Tuning a nanobody against a rice RNA helicase

The target is the ATP-binding domain of DEAD-box ATP-dependent RNA helicase 17 from rice (Oryza sativa subsp. japonica). The site is a largely helical surface with an adjoining strand, and the binder is a 116-residue nanobody, numbered sequentially along its chain.

Target sequence: IPVAMSGQHMLVKAATGTGKTLAYLAPIVHLLQMREPRVERTDGTFALVLVPTRELCLQVYGIAQQLVHRFHWLVPGYIMGGENRAKEKARLRKGISILIATPGRLLDHLQHTSSFVYPNMRWIVFDEADSILELGFGKALEDILEHLGSRNDTSNQNKNKMEPMKRQNLLLSATLNEKVNRLAKISLKNPVMI

Starting nanobody: EVQLVESGGGLVQAGGSLGLSCSASGLTFRFYVMGWYRQAPGKQREFVARIFFLGITDYADTVKGRFTISRDNAKNTVYLQMNSLKPEDTAVYYCSSYLKPDDEYWGQGTLVTVSS

Co-folded model of the target and the binder:
């Protein structure tokens, strides 16, 4: 938790079923609820959590709901396969501060949902990265990172009176195989290993 | 189909106690925020209590210390224990389940009457 609050990118080796969700969500909620001025719905998404399955998506979402219930200006949400796409668009248009997603449906919205607002994205978390990659989402993750990461150097950055837009990425995985290491190289900058 | 079925309502004297339960089916119960609301004659439906995924609870100020919400995920059931009942607690009590704005369900309600 202290390292998660440092702003450093992290690579975390965690065994299956260790329950690391609170370890990353709690710092994120803490830092977001402290922001001045307060987060508004029009600010869009600040934190993205990528998960391999619908069940983990709902688990992370439930924990997020509980963590933010006293902070009404912070809105959690999820997008995943099997959901009504038009309703997902409506929620993204209204604004989701903490977004939990499966890779395929997220990529679809990044490509096709113009009302999805994410220039303020500060955190990207890969939860169960080995599972995400085993399910074949490697290319989807690369495409997601291209949509989010390579475009952070746009003309909206670098205002003299604005703090630098720094993104903190966290990768959690039970195993550190070659595919996971490749994802870490393209998604993490000088990570702290845990 | 999702169904929420309340039970336990009835007539009770002021100062008494009553336990309500709500049985849920057709949803993955453990992920839902479960709650109780009430509506007195001529008034708007008002929040009473809710219980989150990991068991954190939230109560309306008017019932704090007197009412206790709990859940049993194995039985897909949420409970409301009501103690020290007052005539102003008389209402139809509704069970609710909430996951997101477009995934919210309500029971038919159970009448609680508190006589003086």
């Amino acid at each position: 938790i202290p390292v998660a609050m440092s702003g450093q990118h992290m690579l975390v080796k965690a065994a299956t079923g260790t329950g690391k969700t609170l370890a990353y969500l709690a710092p994120i909620v803490h830092l977001l609820q402290m922001r001045e001025p307060r987060v508004e719905r029009t600010d869009g998404t600040f934190a993205l959590v990528l998960v391999p399955t619908r069940e983990l998506c709902l688990q992370v979402y439930g924990i997020a709901q509980q963590l933010v219930h006293r902070f009404h200006w912070l809105v959690p949400g999820y997008i995943m396969g099997g959901e009504n796409r038009a309703k997902e668009k409506a929620r993204l248009r209204k604004g989701i501060s903490i977004l939990i997603a499966t890779p395929g449906r997220l990529l679809d919205h990044l490509q096709h949902t113009s009302s999805f607002v994410y220039p303020n994205m500060r955190w990207i978390v890969f939860d169960e990265a080995d599972s995400i990659l085993e399910l074949g989402f490697g290319k989807a993750l690369e495409d997601i990172l291209e949509h989010l990461g390579s475009r952070n150097d746009t003309s909206n950055q670098n205002k003299n009176k604005m703090e630098p837009m720094k993104r903190q990425n966290l990768l959690l995985s039970a195993t550190l195989n070659e595919k996971v290491n490749r994802l870490a190289k393209i998604s993490l900058k000088n990570p702290v290993m845990i | 189909e999702v169904q929420l079925v309340e039970s336990g309502g009835g007539l009770v004297q002021a100062g008494g106690s009553l336990g309500l339960s709500c049985s849920a089916s057709g949803l993955t119960f453990r992920f839902y925020v479960m709650g109780w609301y009430r509506q007195a004659p001529g008034k708007q439906r008002e929040f009473v209590a809710r219980i989150f995924f990991l068991g954190i609870t939230d109560y309306a100020d008017t019932v704090k210390g007197r009412f206790t919400i709990s859940r049993d995920n194995a039985k897909n059931t949420v409970y409301l224990q009501m103690n020290s009942l007052k005539p102003e607690d008389t209402a139809v009590y509704y069970c609710s389940s909430y996951l997101k704005p477009d995934d919210e369900y309500w029971g038919q309600g159970t009448l609680v009457t508190v006589s003086s």

Every structure and outcome here is computed, and none comes from an experiment. Each round mutates the current lead, the best design so far, and is judged against it. Mutated residues always belong to the nanobody.

The first round, Leu54Ile in CDR2, is predicted to make binding far worse. The backbone of Leu54 hydrogen-bonds to the target's Gln66, whereas the variant has no reliable placement. Isoleucine branches closer to the backbone, which may distort the loop.

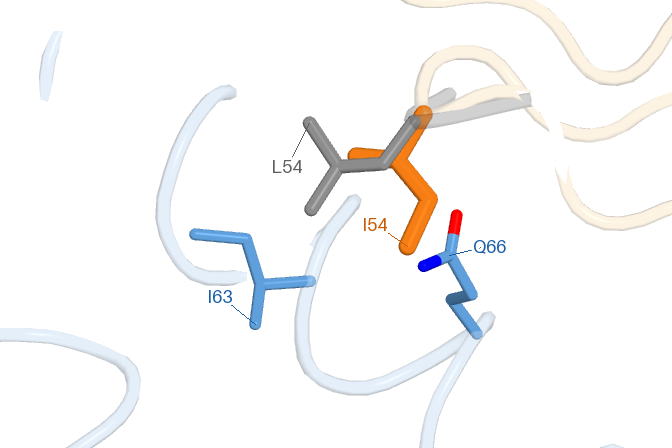
Leu54Ile overlaid on the earlier design's pose near target Ile63 and Gln66, with the old side chain gray, the new one orange and target residues blue. The close-ups each come from a single predicted structure, whose polar contacts are dashed; the discussion ignores those that don't recur across predictions.

Tyr98Ser in CDR3 probably leaves the modelled binder holding on far less tightly. Tyr98 only grazes the target's Gln65, so contacts hardly explain why the pose becomes uncertain. The ring may support the loop itself.

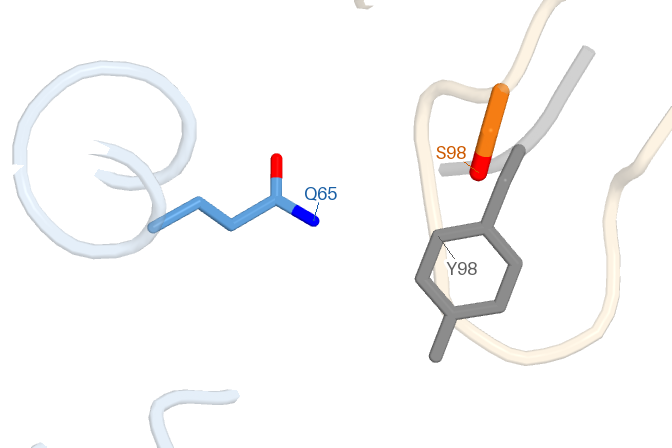
Tyr98Ser beside target Gln65.

After Val33Glu + Phe53Tyr + Asp102Arg, the binder shows a large loss in predicted affinity. In the lead, Val33 brushes the target's Gln65, Phe53 covers Gln59, Gly62 and Ile63, and Asp102 forms a salt bridge with Arg91. No dependable pose remains. Arginine facing arginine could repel, but no mutation can be singled out.

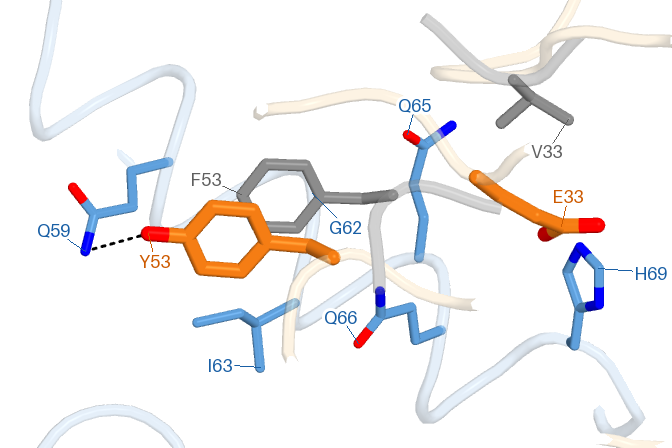
Phe53Tyr and Val33Glu with target Gln59, Gly62, Gln65 and Gln66.

Lys100Gln in CDR3 is predicted to improve binding and becomes the current lead. Lys100 pairs with the target's Glu83 but sits near the like-charged Arg91. Glutamine gives up that salt bridge, keeps contact with Tyr78 and Arg91, and adds Tyr61, so relief of repulsion may contribute. Nearby, the binder's Asp103 gains a salt bridge to Lys87, while Leu99 stops packing against Tyr61 and Asp102 against Lys87.

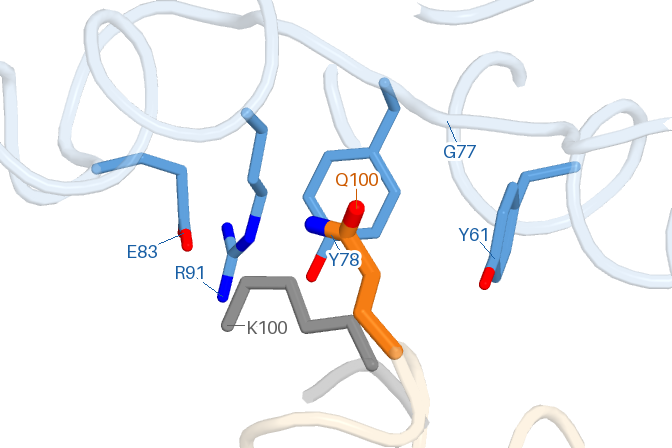
Lys100Gln among target Tyr61, Tyr78, Glu83 and Arg91.

Ile56Leu in CDR2 tightens the modelled binding and is carried forward. Isoleucine rests against the target's Gln66, and leucine reaches His69 as well. Its different branching may suit this surface better.

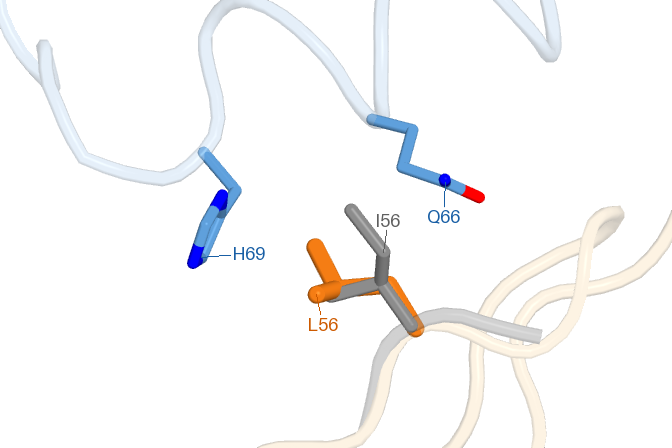
Ile56Leu with target Gln66 and His69.

After Leu56Val, predicted affinity is about level with the lead, so leucine stays. Valine touches the target's Gln66 but not His69. That loss costs little, so reaching His69 cannot by itself explain leucine's advantage over isoleucine.

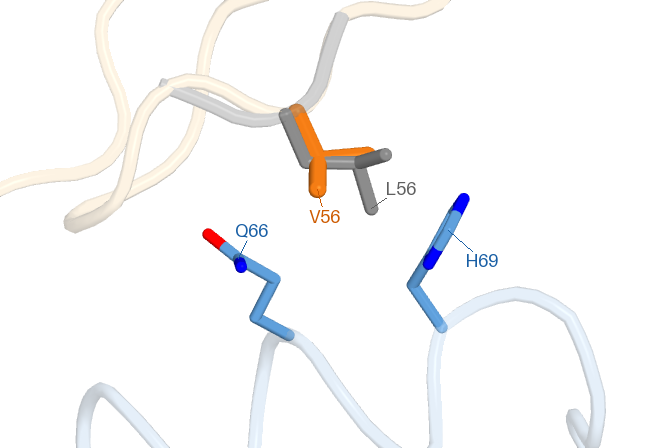
Leu56Val with target Gln66 and His69.

Phe52Tyr + Tyr98Phe + Glu104Pro makes the nanobody bind better in the prediction, and all three enter the lead. Tyr52 meets the target's Gln65, Gln66 and His69 just as phenylalanine does, Phe98 still only skims Gln65, and position 104 has no lasting target contact either way. The contacts do not explain the gain, and the credit cannot be divided.

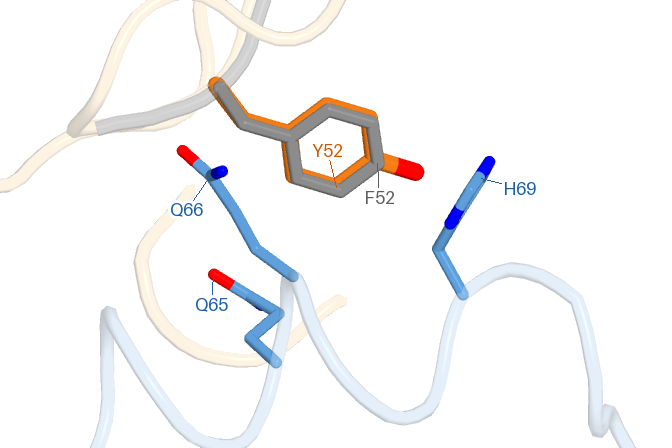
Phe52Tyr against target Gln65, Gln66 and His69.

Phe53Gly is expected to leave binding about as tight, and the lead is unchanged. Phe53 now lies over the target's Gln59 and Gly62, with a backbone hydrogen bond to Gln66, while glycine makes only glancing contact with Gln66. The ring appears dispensable, though the contacts do not show why.

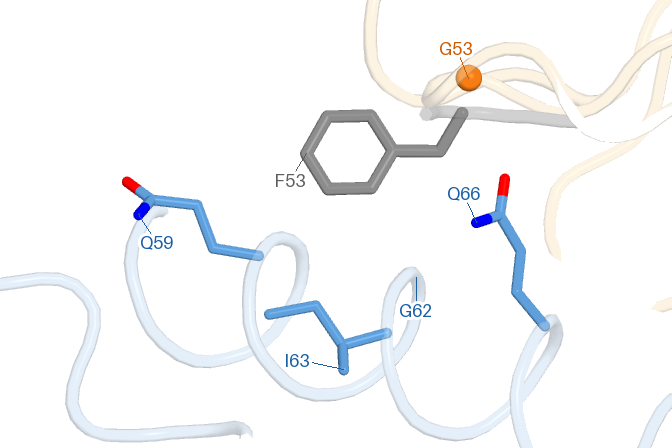
Phe53Gly near target Gln59, Gly62, Ile63 and Gln66.

After Leu56Asn, predicted affinity falls sharply. Leucine's contact with the target's Gln66 and His69 dwindles to a faint touch on Gln66. Asparagine is similar in size but polar, and since isoleucine and valine also maintain packing here, this spot seems to prefer a nonpolar side chain.

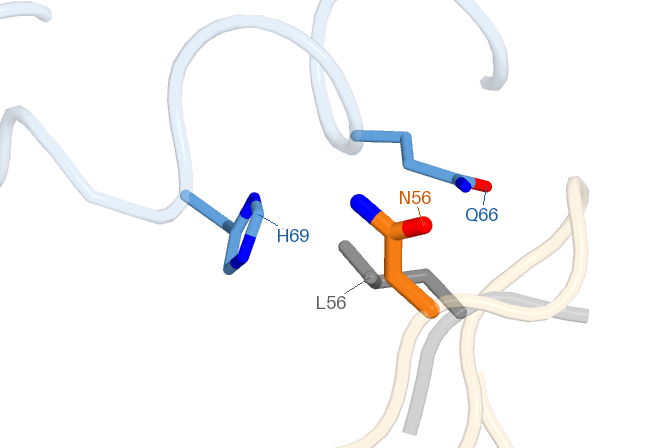
Leu56Asn with target Gln66 and His69.

Phe31Leu + Gln100Glu + Asp103Gln is predicted to make binding much worse. In the lead, Phe31 in CDR1 nestles against the target's Glu55, Leu58 and Gln59, Gln100 meets Tyr61, Tyr78 and Arg91, and Asp103 pairs with Lys87. The variant cannot be placed with confidence, and this round alone cannot assign the blame.

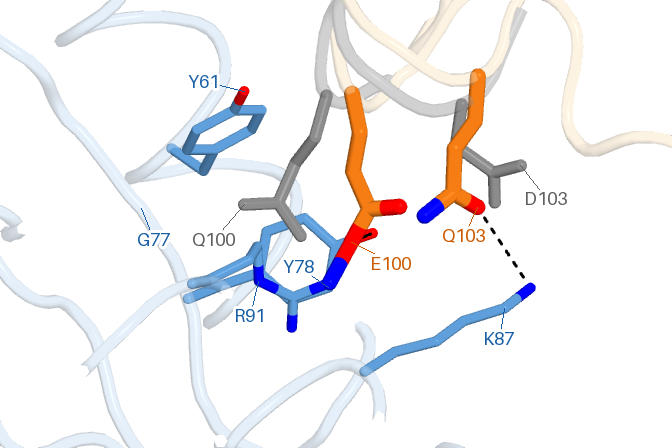
Gln100Glu and Asp103Gln near target Tyr61, Tyr78, Lys87 and Arg91.

Phe31Met + Leu56Pro + Asp102Asn leaves the modelled binder far less tightly bound, again without a trustworthy pose. It removes the ring at 31, puts a backbone-restricting proline beside the target's Gln66 and His69, and neutralizes a partner of Arg91. Any of these could contribute.

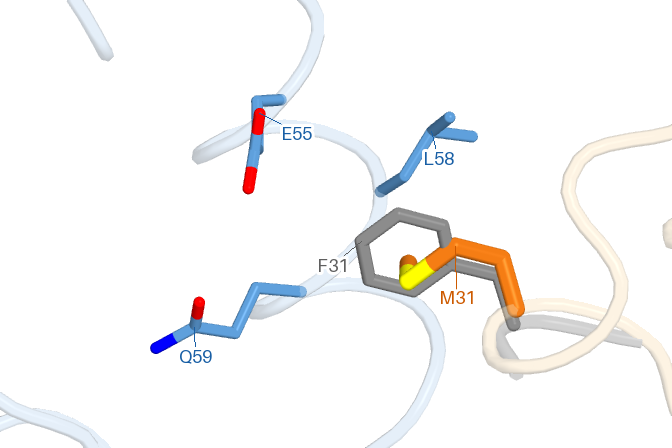
Phe31Met overlaid on the earlier design's pose by target Glu55, Leu58 and Gln59.

After Phe31Met alone, the binder shows a loss in predicted affinity. Methionine keeps the target's Leu58 and Gln59 but loses Glu55, suggesting that a broad ring covers this patch better than a flexible chain. The drop is smaller than in the previous round, so the other mutations there probably add harm.

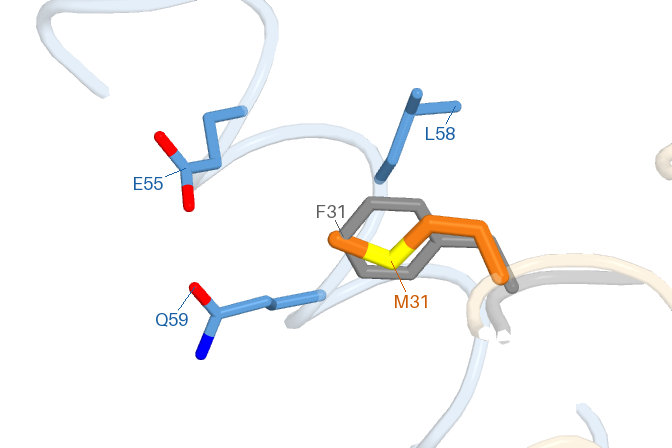
Phe31Met with target Glu55, Leu58 and Gln59.

Gln100Glu alone is predicted to weaken binding greatly. Glutamate keeps the target's Tyr78 and forms a salt bridge with Arg91, but loses Tyr61. The binder's Asp102 loses its own bridge to Arg91, and Leu99 loses both its contact with Leu58 and its backbone hydrogen bond to Gln65. New contacts from the binder's Tyr32, Val33 and Phe53 do not compensate. The added charge seems to displace an existing partner and unsettle the loop.

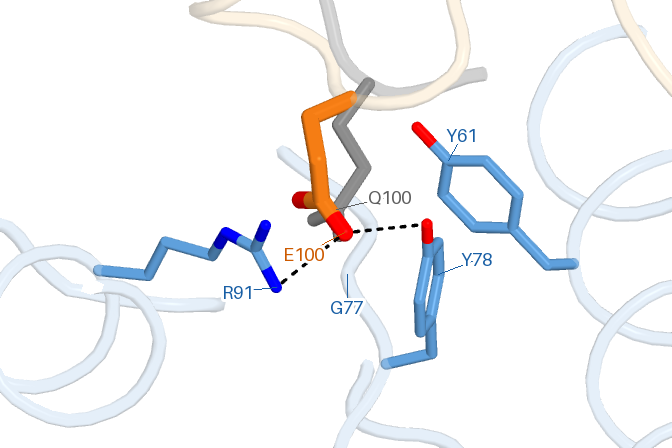
Gln100Glu among target Tyr61, Tyr78 and Arg91.

Phe53Leu probably loosens the modelled binding. Leucine retains only the target's Gly62, giving up Gln59 and the backbone hydrogen bond to Gln66. Because glycine is tolerated here, lost contact alone is no explanation, and leucine may instead sit awkwardly.

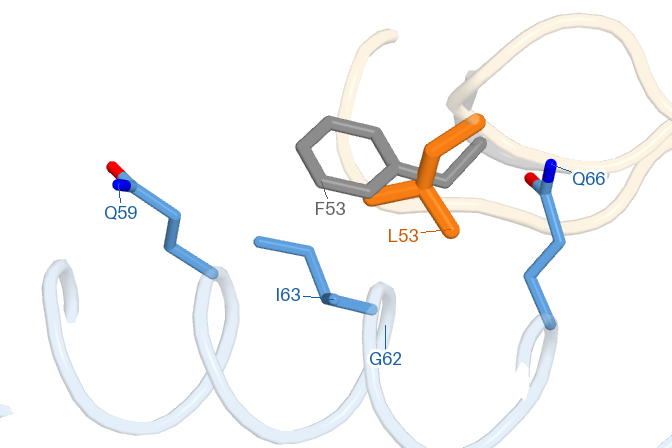
Phe53Leu near target Gln59, Gly62, Ile63 and Gln66.

After Gln100Asp, predicted affinity is lower than the lead's. The shorter aspartate forms a salt bridge with the target's Arg91 but misses Tyr61 and Tyr78, and the binder's Asp102 switches from Arg91 to Lys94. Again an acid seems to compete with its neighbour, though the contacts do not settle why this costs less than glutamate.

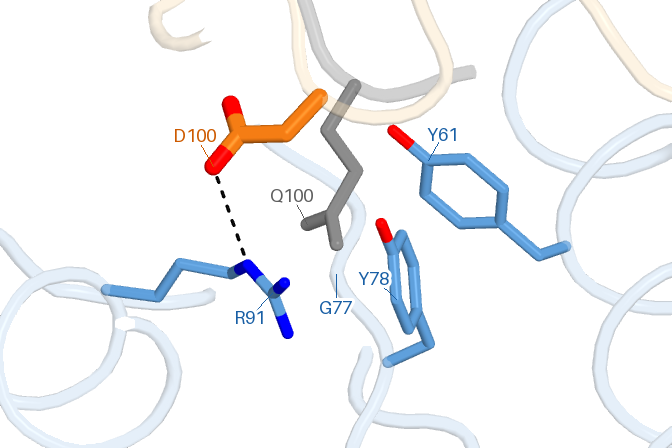
Gln100Asp among target Tyr61, Tyr78 and Arg91.

Gln100Leu makes predicted binding far worse. Where glutamine fits against the target's Tyr61, Tyr78 and Arg91, leucine yields no convincing pose. Being uncharged is evidently not enough, and glutamine's reach or polar amide may matter too.

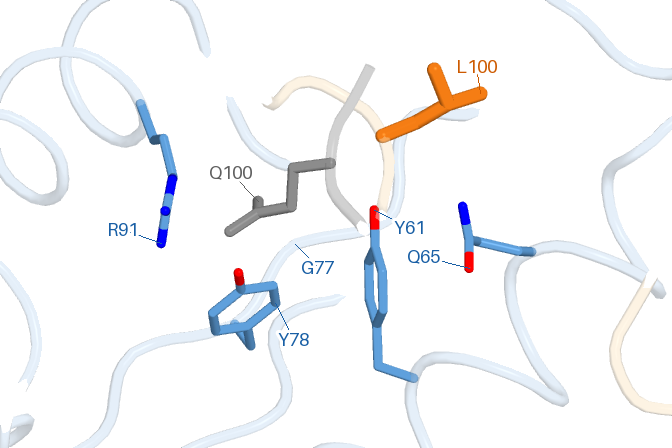
Gln100Leu near target Tyr61, Gln65, Tyr78 and Arg91.

Tyr52His is expected to leave the binder less tightly bound. Tyrosine spans the target's Gln65, Gln66 and His69, as phenylalanine does, while histidine keeps only Gln66. Its smaller, more polar ring probably covers the helix less well.

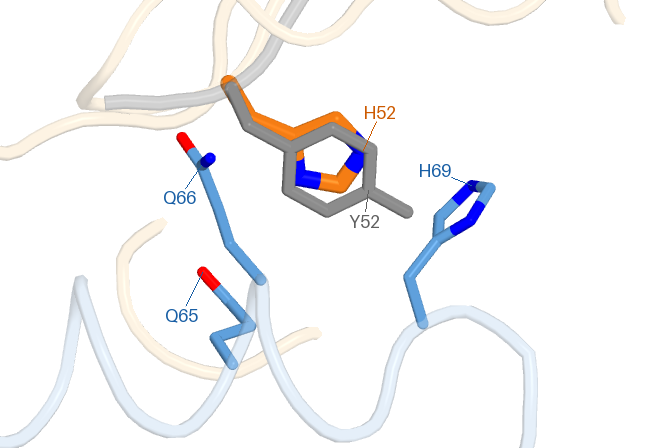
Tyr52His against target Gln65, Gln66 and His69.

The best design overall carries Phe52Tyr + Ile56Leu + Tyr98Phe + Lys100Gln + Glu104Pro. It is predicted to bind far better than the start, with moderate confidence in its modelled interface.

Final nanobody: EVQLVESGGGLVQAGGSLGLSCSASGLTFRFYVMGWYRQAPGKQREFVARIYFLGLTDYADTVKGRFTISRDNAKNTVYLQMNSLKPEDTAVYYCSSFLQPDDPYWGQGTLVTVSS

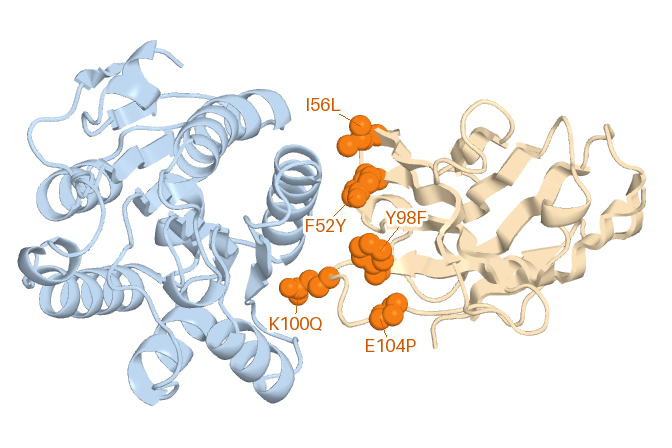
The final complex, with the target pale blue, the binder pale orange and side chains that differ from the start as orange spheres.

Against this target, the predictions favor a binder that covers the helix from Glu55 to His69 with aromatic and nonpolar side chains. In CDR1, that means phenylalanine at 31, beside Arg30 and its salt bridge to the target's Glu55. In CDR2, it means a large aromatic ring at 52, leucine at 54, and leucine or valine at 56, with the backbone of residues 53 to 55 hydrogen-bonding to the target's Gln66. Position 53 accepts phenylalanine or glycine.

In CDR3, the predictions favor an aromatic residue at 98, Leu99 with its backbone bonded to the target's Tyr61 and Gln65, and neutral, polar glutamine at 100. Asp102 and Asp103 pair with the target's Arg91 and Lys87, although neither is tested alone. They argue against a charge or leucine at 100, methionine at 31, histidine at 52, leucine at 53, isoleucine at 54, asparagine at 56 and serine at 98.